# Designing a minibinder for the W87 face of RsfS

A tryptophan sits on one strand of our target, in a site where aromatic and aliphatic side chains mix with polar ones. The target is the ribosomal silencing factor RsfS from Jeotgalibaca ciconiae, and our 90-residue minibinder meets it mainly through helices 3 and 4. Every structure and binding effect we discuss is a computed prediction, with no laboratory measurement behind it.

Here is the target: MDKQIGGNNILNSEEILEVVVKAADDKLAEDIMVLDVRGLTSLGDYFVVMNGRNERQMGAIIDGIVEAAHKNKIAIKNQEGKDSGSWTLLDLTDVIVHVFSSSDRSYYNLEKLWSDAPLVDISGMVSE

And here is the starting binder: MSEKLEKILEMLKDYLEKVEKGKIDEKEAQKMLKLIEDSPEKVFVILKILIVYIRRLIRKNPKGDEKVKKEIKKYLKFMIEIAEKALKEQ

Predicted structure:
Amino acid sequence: MDKQIGGNNILNSEEILEVVVKAADDKLAEDIMVLDVRGLTSLGDYFVVMNGRNERQMGAIIDGIVEAAHKNKIAIKNQEGKDSGSWTLLDLTDVIVHVFSSSDRSYYNLEKLWSDAPLVDISGMVSE
Amino acid sequence: MSEKLEKILEMLKDYLEKVEKGKIDEKEAQKMLKLIEDSPEKVFVILKILIVYIRRLIRKNPKGDEKVKKEIKKYLKFMIEIAEKALKEQ
């Protein structure tokens, strides 16, 4: 029973993960990681973290994920940092997507914020 | 950029002190957002995203239990570290 209550997303958070990861992989996003944050924060169920090689690819990744969300009727609650070239956030309610520049991810040590979150196995969602 | 960065750093440290005393106030997060909301520099984009997270934590947890306070302090400490690093690079 995957029925949603109150006009929320029809897809469950695991299904949203798959849509997001496949769309990001199609745009050649790098270092895609899914973090299970359900025990760590009330902000969502999963964080999906990835890199774009440059500002242009980051934009392409974001646009690809947004298009996939629309096709699957996944609500986009908020978007921050679009066109910054550093960090873009997409809030899909239960799934929060983070697209970083590789240099800023490393320079600011941004992964430290969620270093204790368990990783989700996404090998079945990405191409080799 | 250094004047605004120094101001936001001062506000972050003051807010961390208030949160350590148990005072969680969305208005402080809103003041910081207003200061940097139109700033294009990468450090401010990062800080804005984290301040938005803090505001959401407060709205979802209005009583501000110890777990939420610990989470907010983690974000504030990280933001202070980022702001200080950016000032040092000036």
């Amino acid at each position: 029973m995957d029925k949603q209550i109150g006009g929320n997303n029809i897809l469950n958070s695991e299904e949203i993960l798959e849509v997001v990861v496949k769309a990001a992989d199609d745009k050649l996003a790098e270092d895609i990681m899914v973090l299970d944050v359900r025990g760590l924060t009330s902000l969502g169920d999963y964080f999906v973290v990835m890199n774009g090689r440059n500002e242009r690819q980051m934009g392409a990744i974001i646009d690809g994920i947004v298009e996939a969300a629309h096709k699957n009727k996944i609500a986009i609650k908020n978007q921050e940092g679009k066109d910054s070239g550093s960090w873009t956030l997409l809030d899909l309610t239960d799934v929060i997507v983070h697209v970083f520049s590789s240099s800023d991810r490393s320079y600011y040590n941004l992964e430290k914020l969620w270093s204790d979150a368990p990783l989700v196995d996404i090998s079945g969602m990405v191409s080799e | 950029m250094s004047e605004k960065l120094e101001k936001i750093l001062e506000m972050l440290k003051d807010y961390l002190e208030k949160v350590e005393k148990g005072k969680i106030d969305e208005k402080e997060a809103q003041k910081m957002l207003k200061l940097i909301e139109d700033s294009p520099e990468k450090v401010f984009v990062i800080l804005k995203i984290l301040i938005v997270y803090i505001r959401r934590l407060i709205r979802k947890n209005p009583k501000g239990d110890e777990k939420v306070k610990k989470e907010i302090k983690k974000y504030l400490k990280f933001m202070i570290e980022i702001a200080e690093k950016a000032l040092k690079e000036q």

Each candidate is made from the current lead, the best design so far, and compared with it. Changes always refer to binder residues.

## Helices 3 and 4 across the site

We begin with Y53->K + F78->W. On helix 3, Y53 lies against the target's L43, L89 and H98, hydrogen bonding to that histidine; on helix 4, F78 rests on the target's L110, K112 and L113. The pair is predicted to destabilize the complex severely. No reliable pose emerges. A charge among greasy residues could be responsible, as could the bulkier ring.

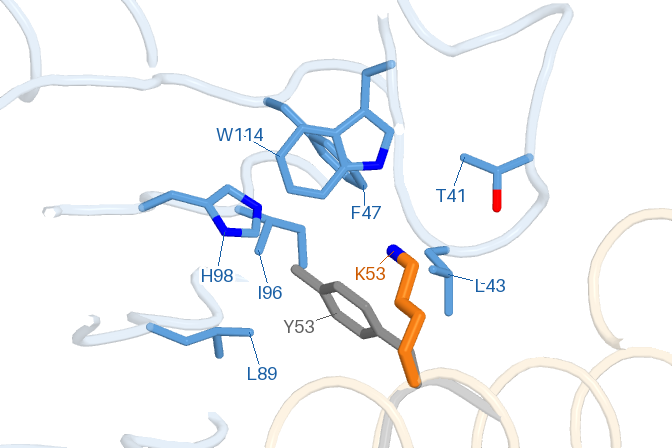
Y53->K, laid onto the earlier pose near the target's L43, L89 and H98, with the old side chain gray, the new one orange and target residues blue. These views use one predicted model apiece and draw its polar contacts as dashes; the text follows the consensus of the predictions, so the two can differ.

V45->I enlarges a helix 3 residue that touches the target's S84. Predicted binding is essentially unchanged. Isoleucine meets the same serine, so its extra carbon apparently adds little.

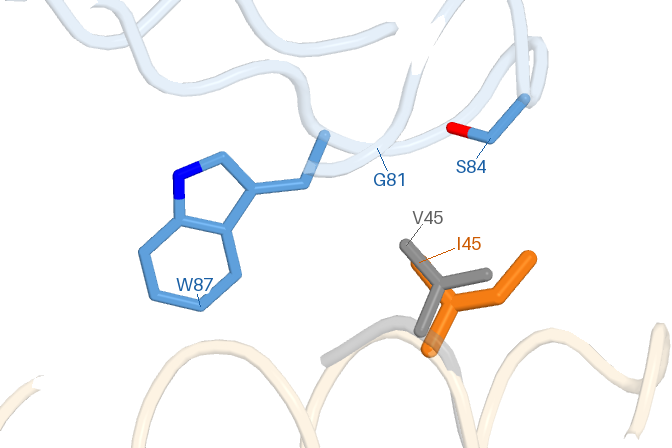
V45->I beside the target's G81, S84 and W87.

Now take I49->F + E89->I. I49 leans on the target's W87, while E89, on helix 4, touches and hydrogen bonds to the target's Y107. Expected affinity stays about level. F49 reaches the target's E80 and L89 instead, and I89 has no lasting partner; the effects may be small or may cancel.

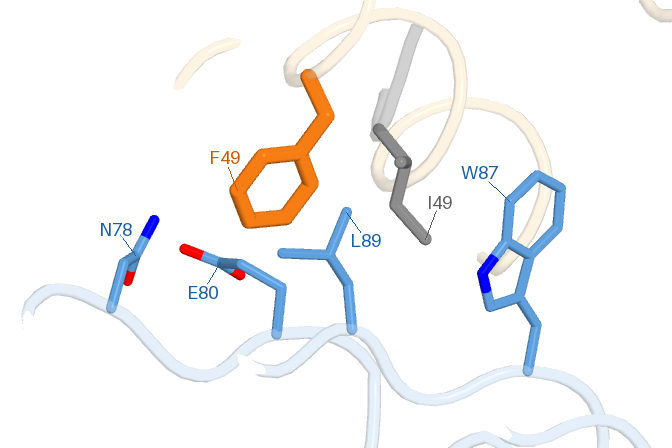
I49->F with the target's N78, E80, W87 and L89.

What about I49->P, at that same contact with the target's W87? The complex is predicted to be about as stable as before. Proline keeps the contact, although it usually strains a helix. The starting design remains the current lead.

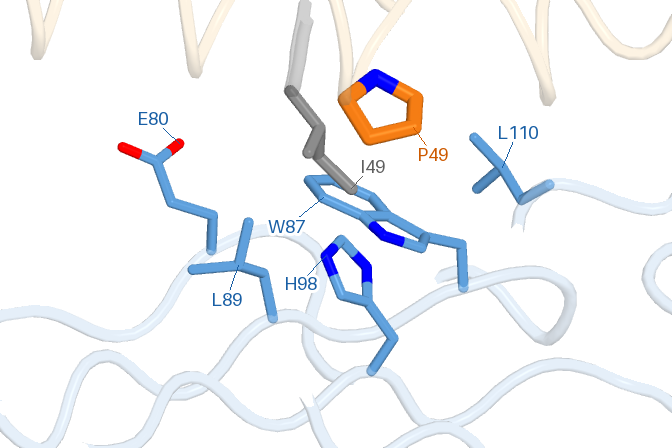
I49->P near the target's W87, L89 and L110.

F78->L removes the helix 4 ring that rests on the target's L110, K112 and L113. This is predicted to boost binding greatly, and it becomes the current lead. Leucine only grazes L113, but the binder's V45 now reaches the target's W87, and its L57 and E71 gain contacts with the target's S42, while a few others lapse. Perhaps the ring was keeping the binder from settling.

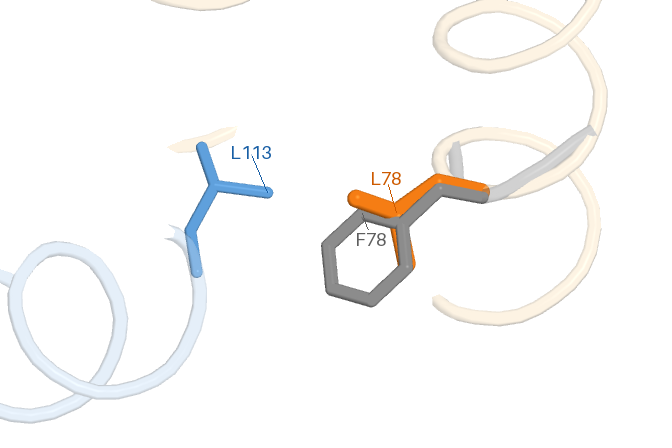
F78->L by the target's L113, with the old binder laid onto the new pose.

## The two ends of helix 3

V45->T puts a hydroxyl on a residue that now touches the target's W87 and S106. Affinity is expected to fall sharply. The pose shifts: threonine meets the target's S84, and the binder's I49 and Y53 lose the target's F100 and F47, respectively. Since isoleucine was tolerated earlier, polarity is the likely problem.

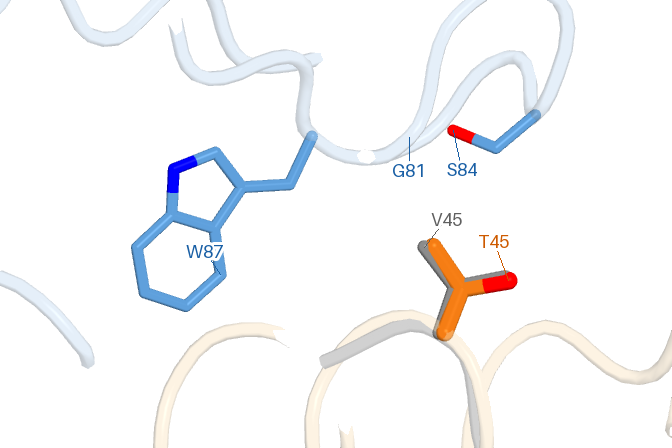
V45->T near the target's S84 and W87, with the old binder laid onto the new pose.

In the loop after helix 3, N61->F replaces an asparagine that no longer has a steady partner. The change is expected to enhance affinity, so we carry it forward. Phenylalanine lies against the target's S42, plausibly covering that loop well enough to outweigh contacts that the binder's E71 loses there.

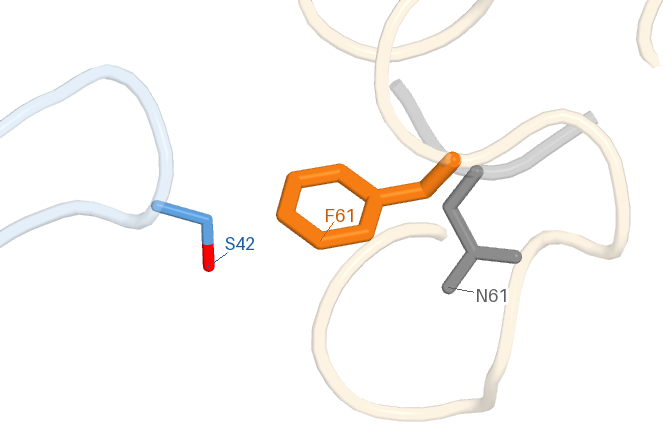
N61->F next to the target's S42.

## Along helix 3

I46->Y + R55->H alters an isoleucine with no steady target contact and an arginine that forms a salt bridge with the target's E80. Together they are predicted to diminish binding. Y46 touches the target's N109 and hydrogen bonds to its backbone, while H55 finds no partner. The lost bridge may outweigh the gain.

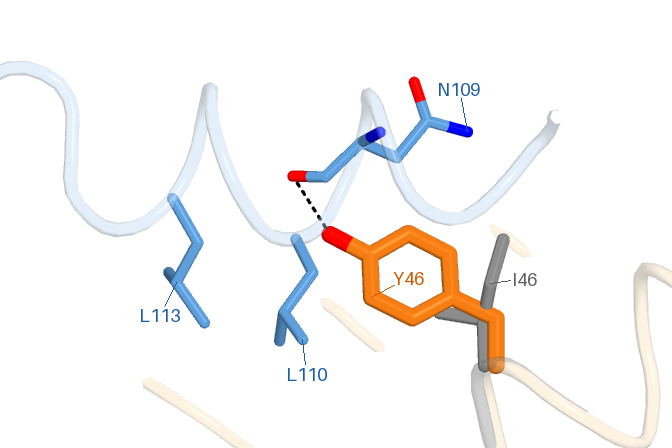
I46->Y with the target's N109, L110 and L113.

We return to I49->P, with isoleucine now nestled against the target's W87, H98 and F100. Here the prediction is a strongly destabilized complex. Proline keeps W87 but trades the other two for the target's Y108 and L110. Isoleucine has more partners than in the starting design, which may explain why replacing it now costs more.

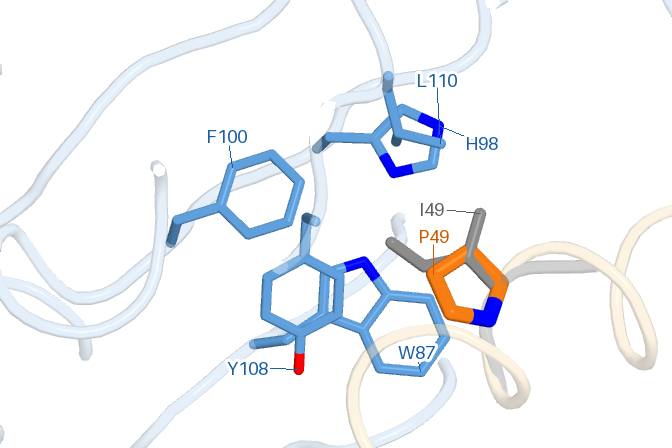
I49->P among the target's W87, H98, F100, Y108 and L110.

R55->Y, on its own, replaces the arginine paired with the target's E80. It is expected to reduce affinity. Tyrosine makes no lasting contact, much like histidine earlier, suggesting that a long, positive side chain suits this spot.

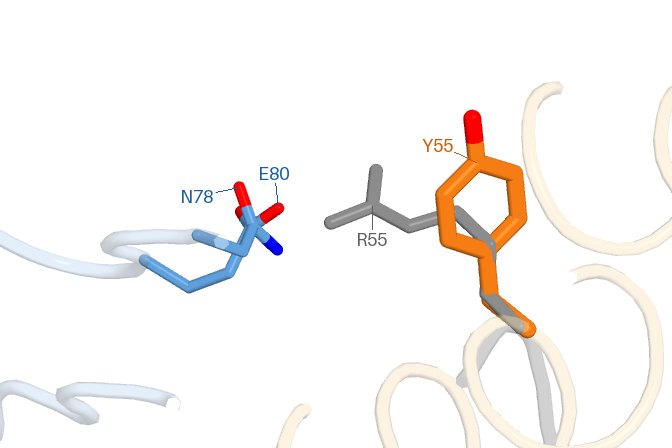
R55->Y near the target's N78 and E80.

## Around the target's L43 and H98

Y53->T shrinks the residue that touches the target's L43, F47 and H98 and hydrogen bonds to the histidine. Binding is predicted to diminish steeply. Threonine retains only L43, and the binder's Y75 loses that leucine. Threonine has a hydroxyl too, but seems too short to fill the space or reach H98.

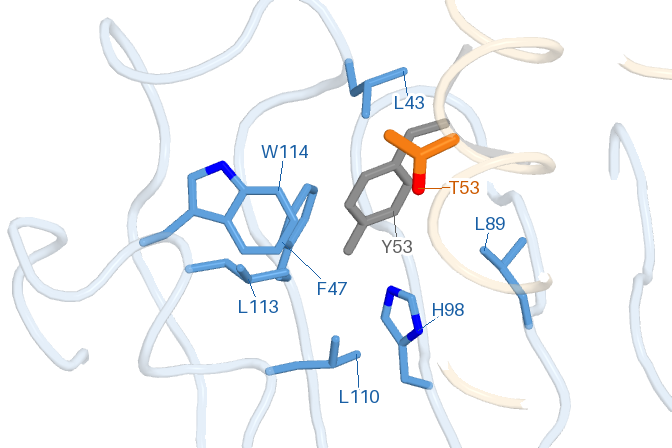
Y53->T among the target's L43, F47, H98 and W114.

Consider L57->I + Y75->F. On helix 3, L57 covers the target's S42 and L43; on helix 4, Y75 touches the target's L43 and W114 and hydrogen bonds to its T41. The combination is predicted to destabilize the complex. I57 gives up S42, and F75 keeps its packing but lacks the hydroxyl for T41. Either loss could matter.

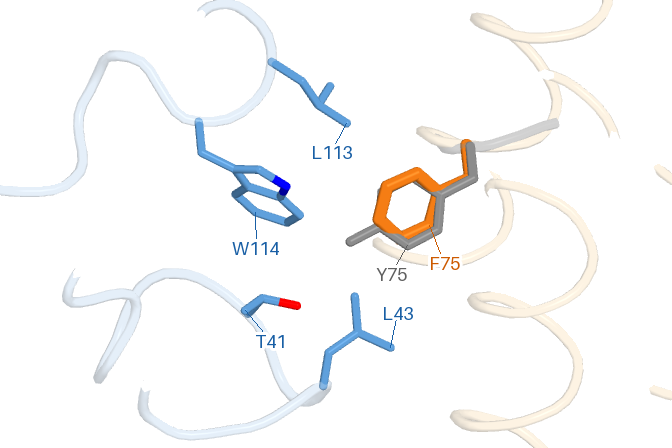
Y75->F with the target's T41, L43, L113 and W114.

In Y53->V + R56->L, the tyrosine again starts against the target's L43, F47 and H98. Nearby R56 touches the target's L43, forms a salt bridge with its D91 and hydrogen bonds to its T93 backbone. We expect reduced affinity from this candidate. V53 holds only L43, L56 turns to the target's N78 and L89, and the binder's K60 takes over D91. The missing ring is a likely cause, though the changes are not separated.

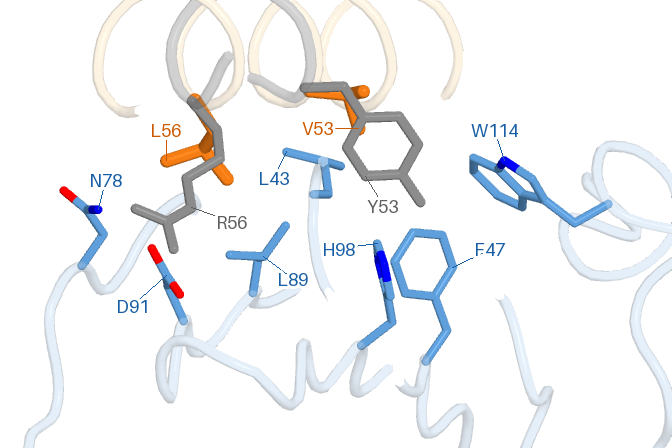
Y53->V + R56->L near the target's L43, F47, N78, L89, D91 and H98.

## The rim and the middle of the interface

K42->E + R56->V reverses a charge early in helix 3, where lysine just brushes the target's S103, and replaces the arginine tied to the target's L43, D91 and T93. This pair is predicted to stabilize the complex and becomes the current lead. E42 hydrogen bonds to the target's N109, V56 keeps L43, and the binder's Y53 gains the target's L89 and a hydrogen bond to its W114. The tyrosine may sit more snugly, but neither change can claim the credit alone.

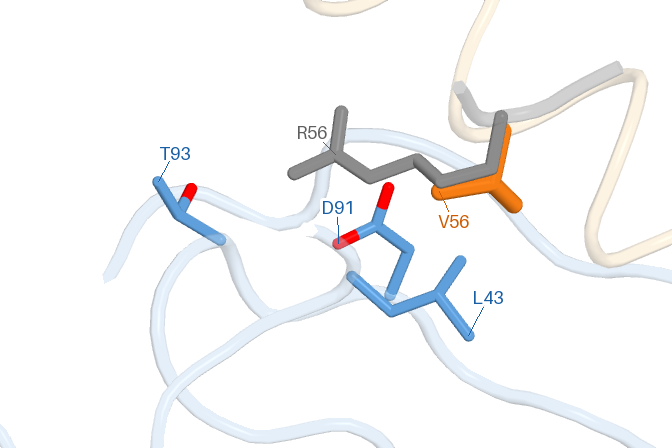
R56->V beside the target's L43, D91 and T93.

On helix 4, K67->R changes a lysine that hardly reaches the target's S42. Predicted binding holds steady. Arginine keeps the charge and is equally peripheral.

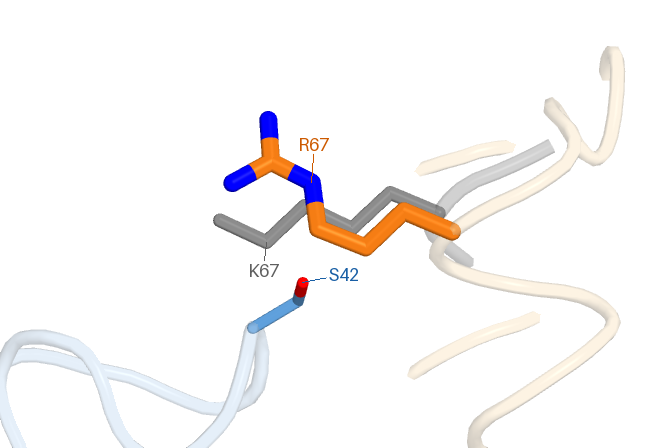
K67->R near the target's S42.

I49->P comes up again, with isoleucine now touching the target's W87, F100 and L110. It is expected to reduce affinity greatly. Proline merely skims W87, and the binder's Y53 stops packing against the target's H98. Lost bulk and helix strain probably both matter in this closer fit.

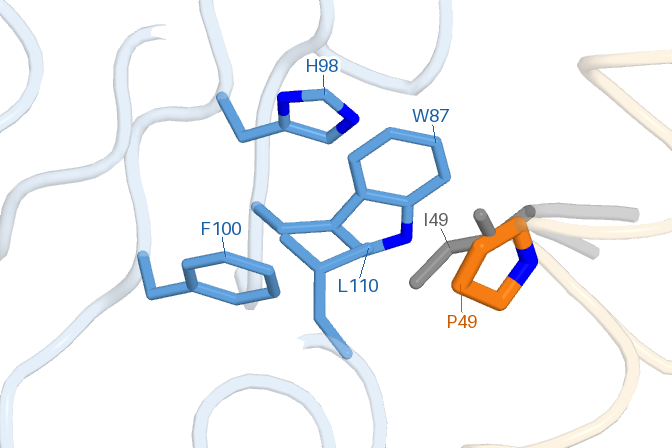
I49->P with the target's W87, H98, F100 and L110.

L33->Q + Y53->T combines a helix 2 leucine that grazes the target's E80 with the tyrosine now surrounded by the target's L43, F47, L89, H98 and W114. These changes are predicted to diminish binding. Q33 stays marginal, while T53 keeps only L43 and loses the hydrogen bonds to H98 and W114. That echoes the earlier threonine result and points to position 53.

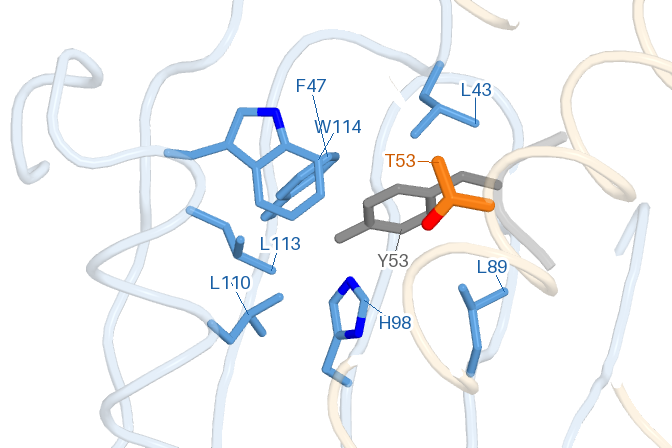
Y53->T among the target's L43, F47, L89, H98 and W114.

## What this surface asks of a binder

The best design carries K42->E + R56->V + N61->F + F78->L. It is predicted to bind far better than the start, with a confidently modelled interface.

Its sequence is: MSEKLEKILEMLKDYLEKVEKGKIDEKEAQKMLKLIEDSPEEVFVILKILIVYIRVLIRKFPKGDEKVKKEIKKYLKLMIEIAEKALKEQ

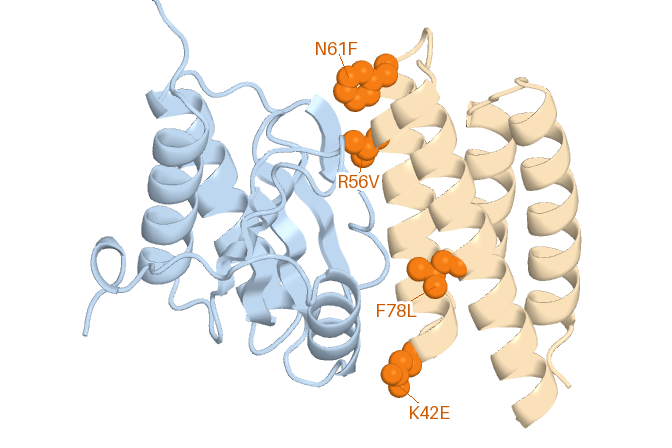
The whole final complex, with the target pale blue, the binder pale orange and side chains that differ from the start as orange spheres.

The predictions favor a hydrophobic stripe along the binder's helix 3. At its heart is tyrosine 53, whose ring fills the space by the target's L43, F47 and L89 and whose hydroxyl reaches H98 and W114. Isoleucine 49 and valine 52 cover the target's W87, with a nonpolar residue preferred at 45.

Around that stripe, the modelled interface has the binder's R55 and R59 paired with the target's E80, and its K60 with the target's D91. The binder's L57, F61, E71 and Y75 hold the target's loop from T41 to L43. Glutamate at 42 and valine at 56 are favored as a pair, and leucine is strongly favored over phenylalanine at 78.

The predictions argue against shortening the binder's Y53, putting threonine at 45, giving up the arginine at 55, or placing proline at 49 once that position is closely packed.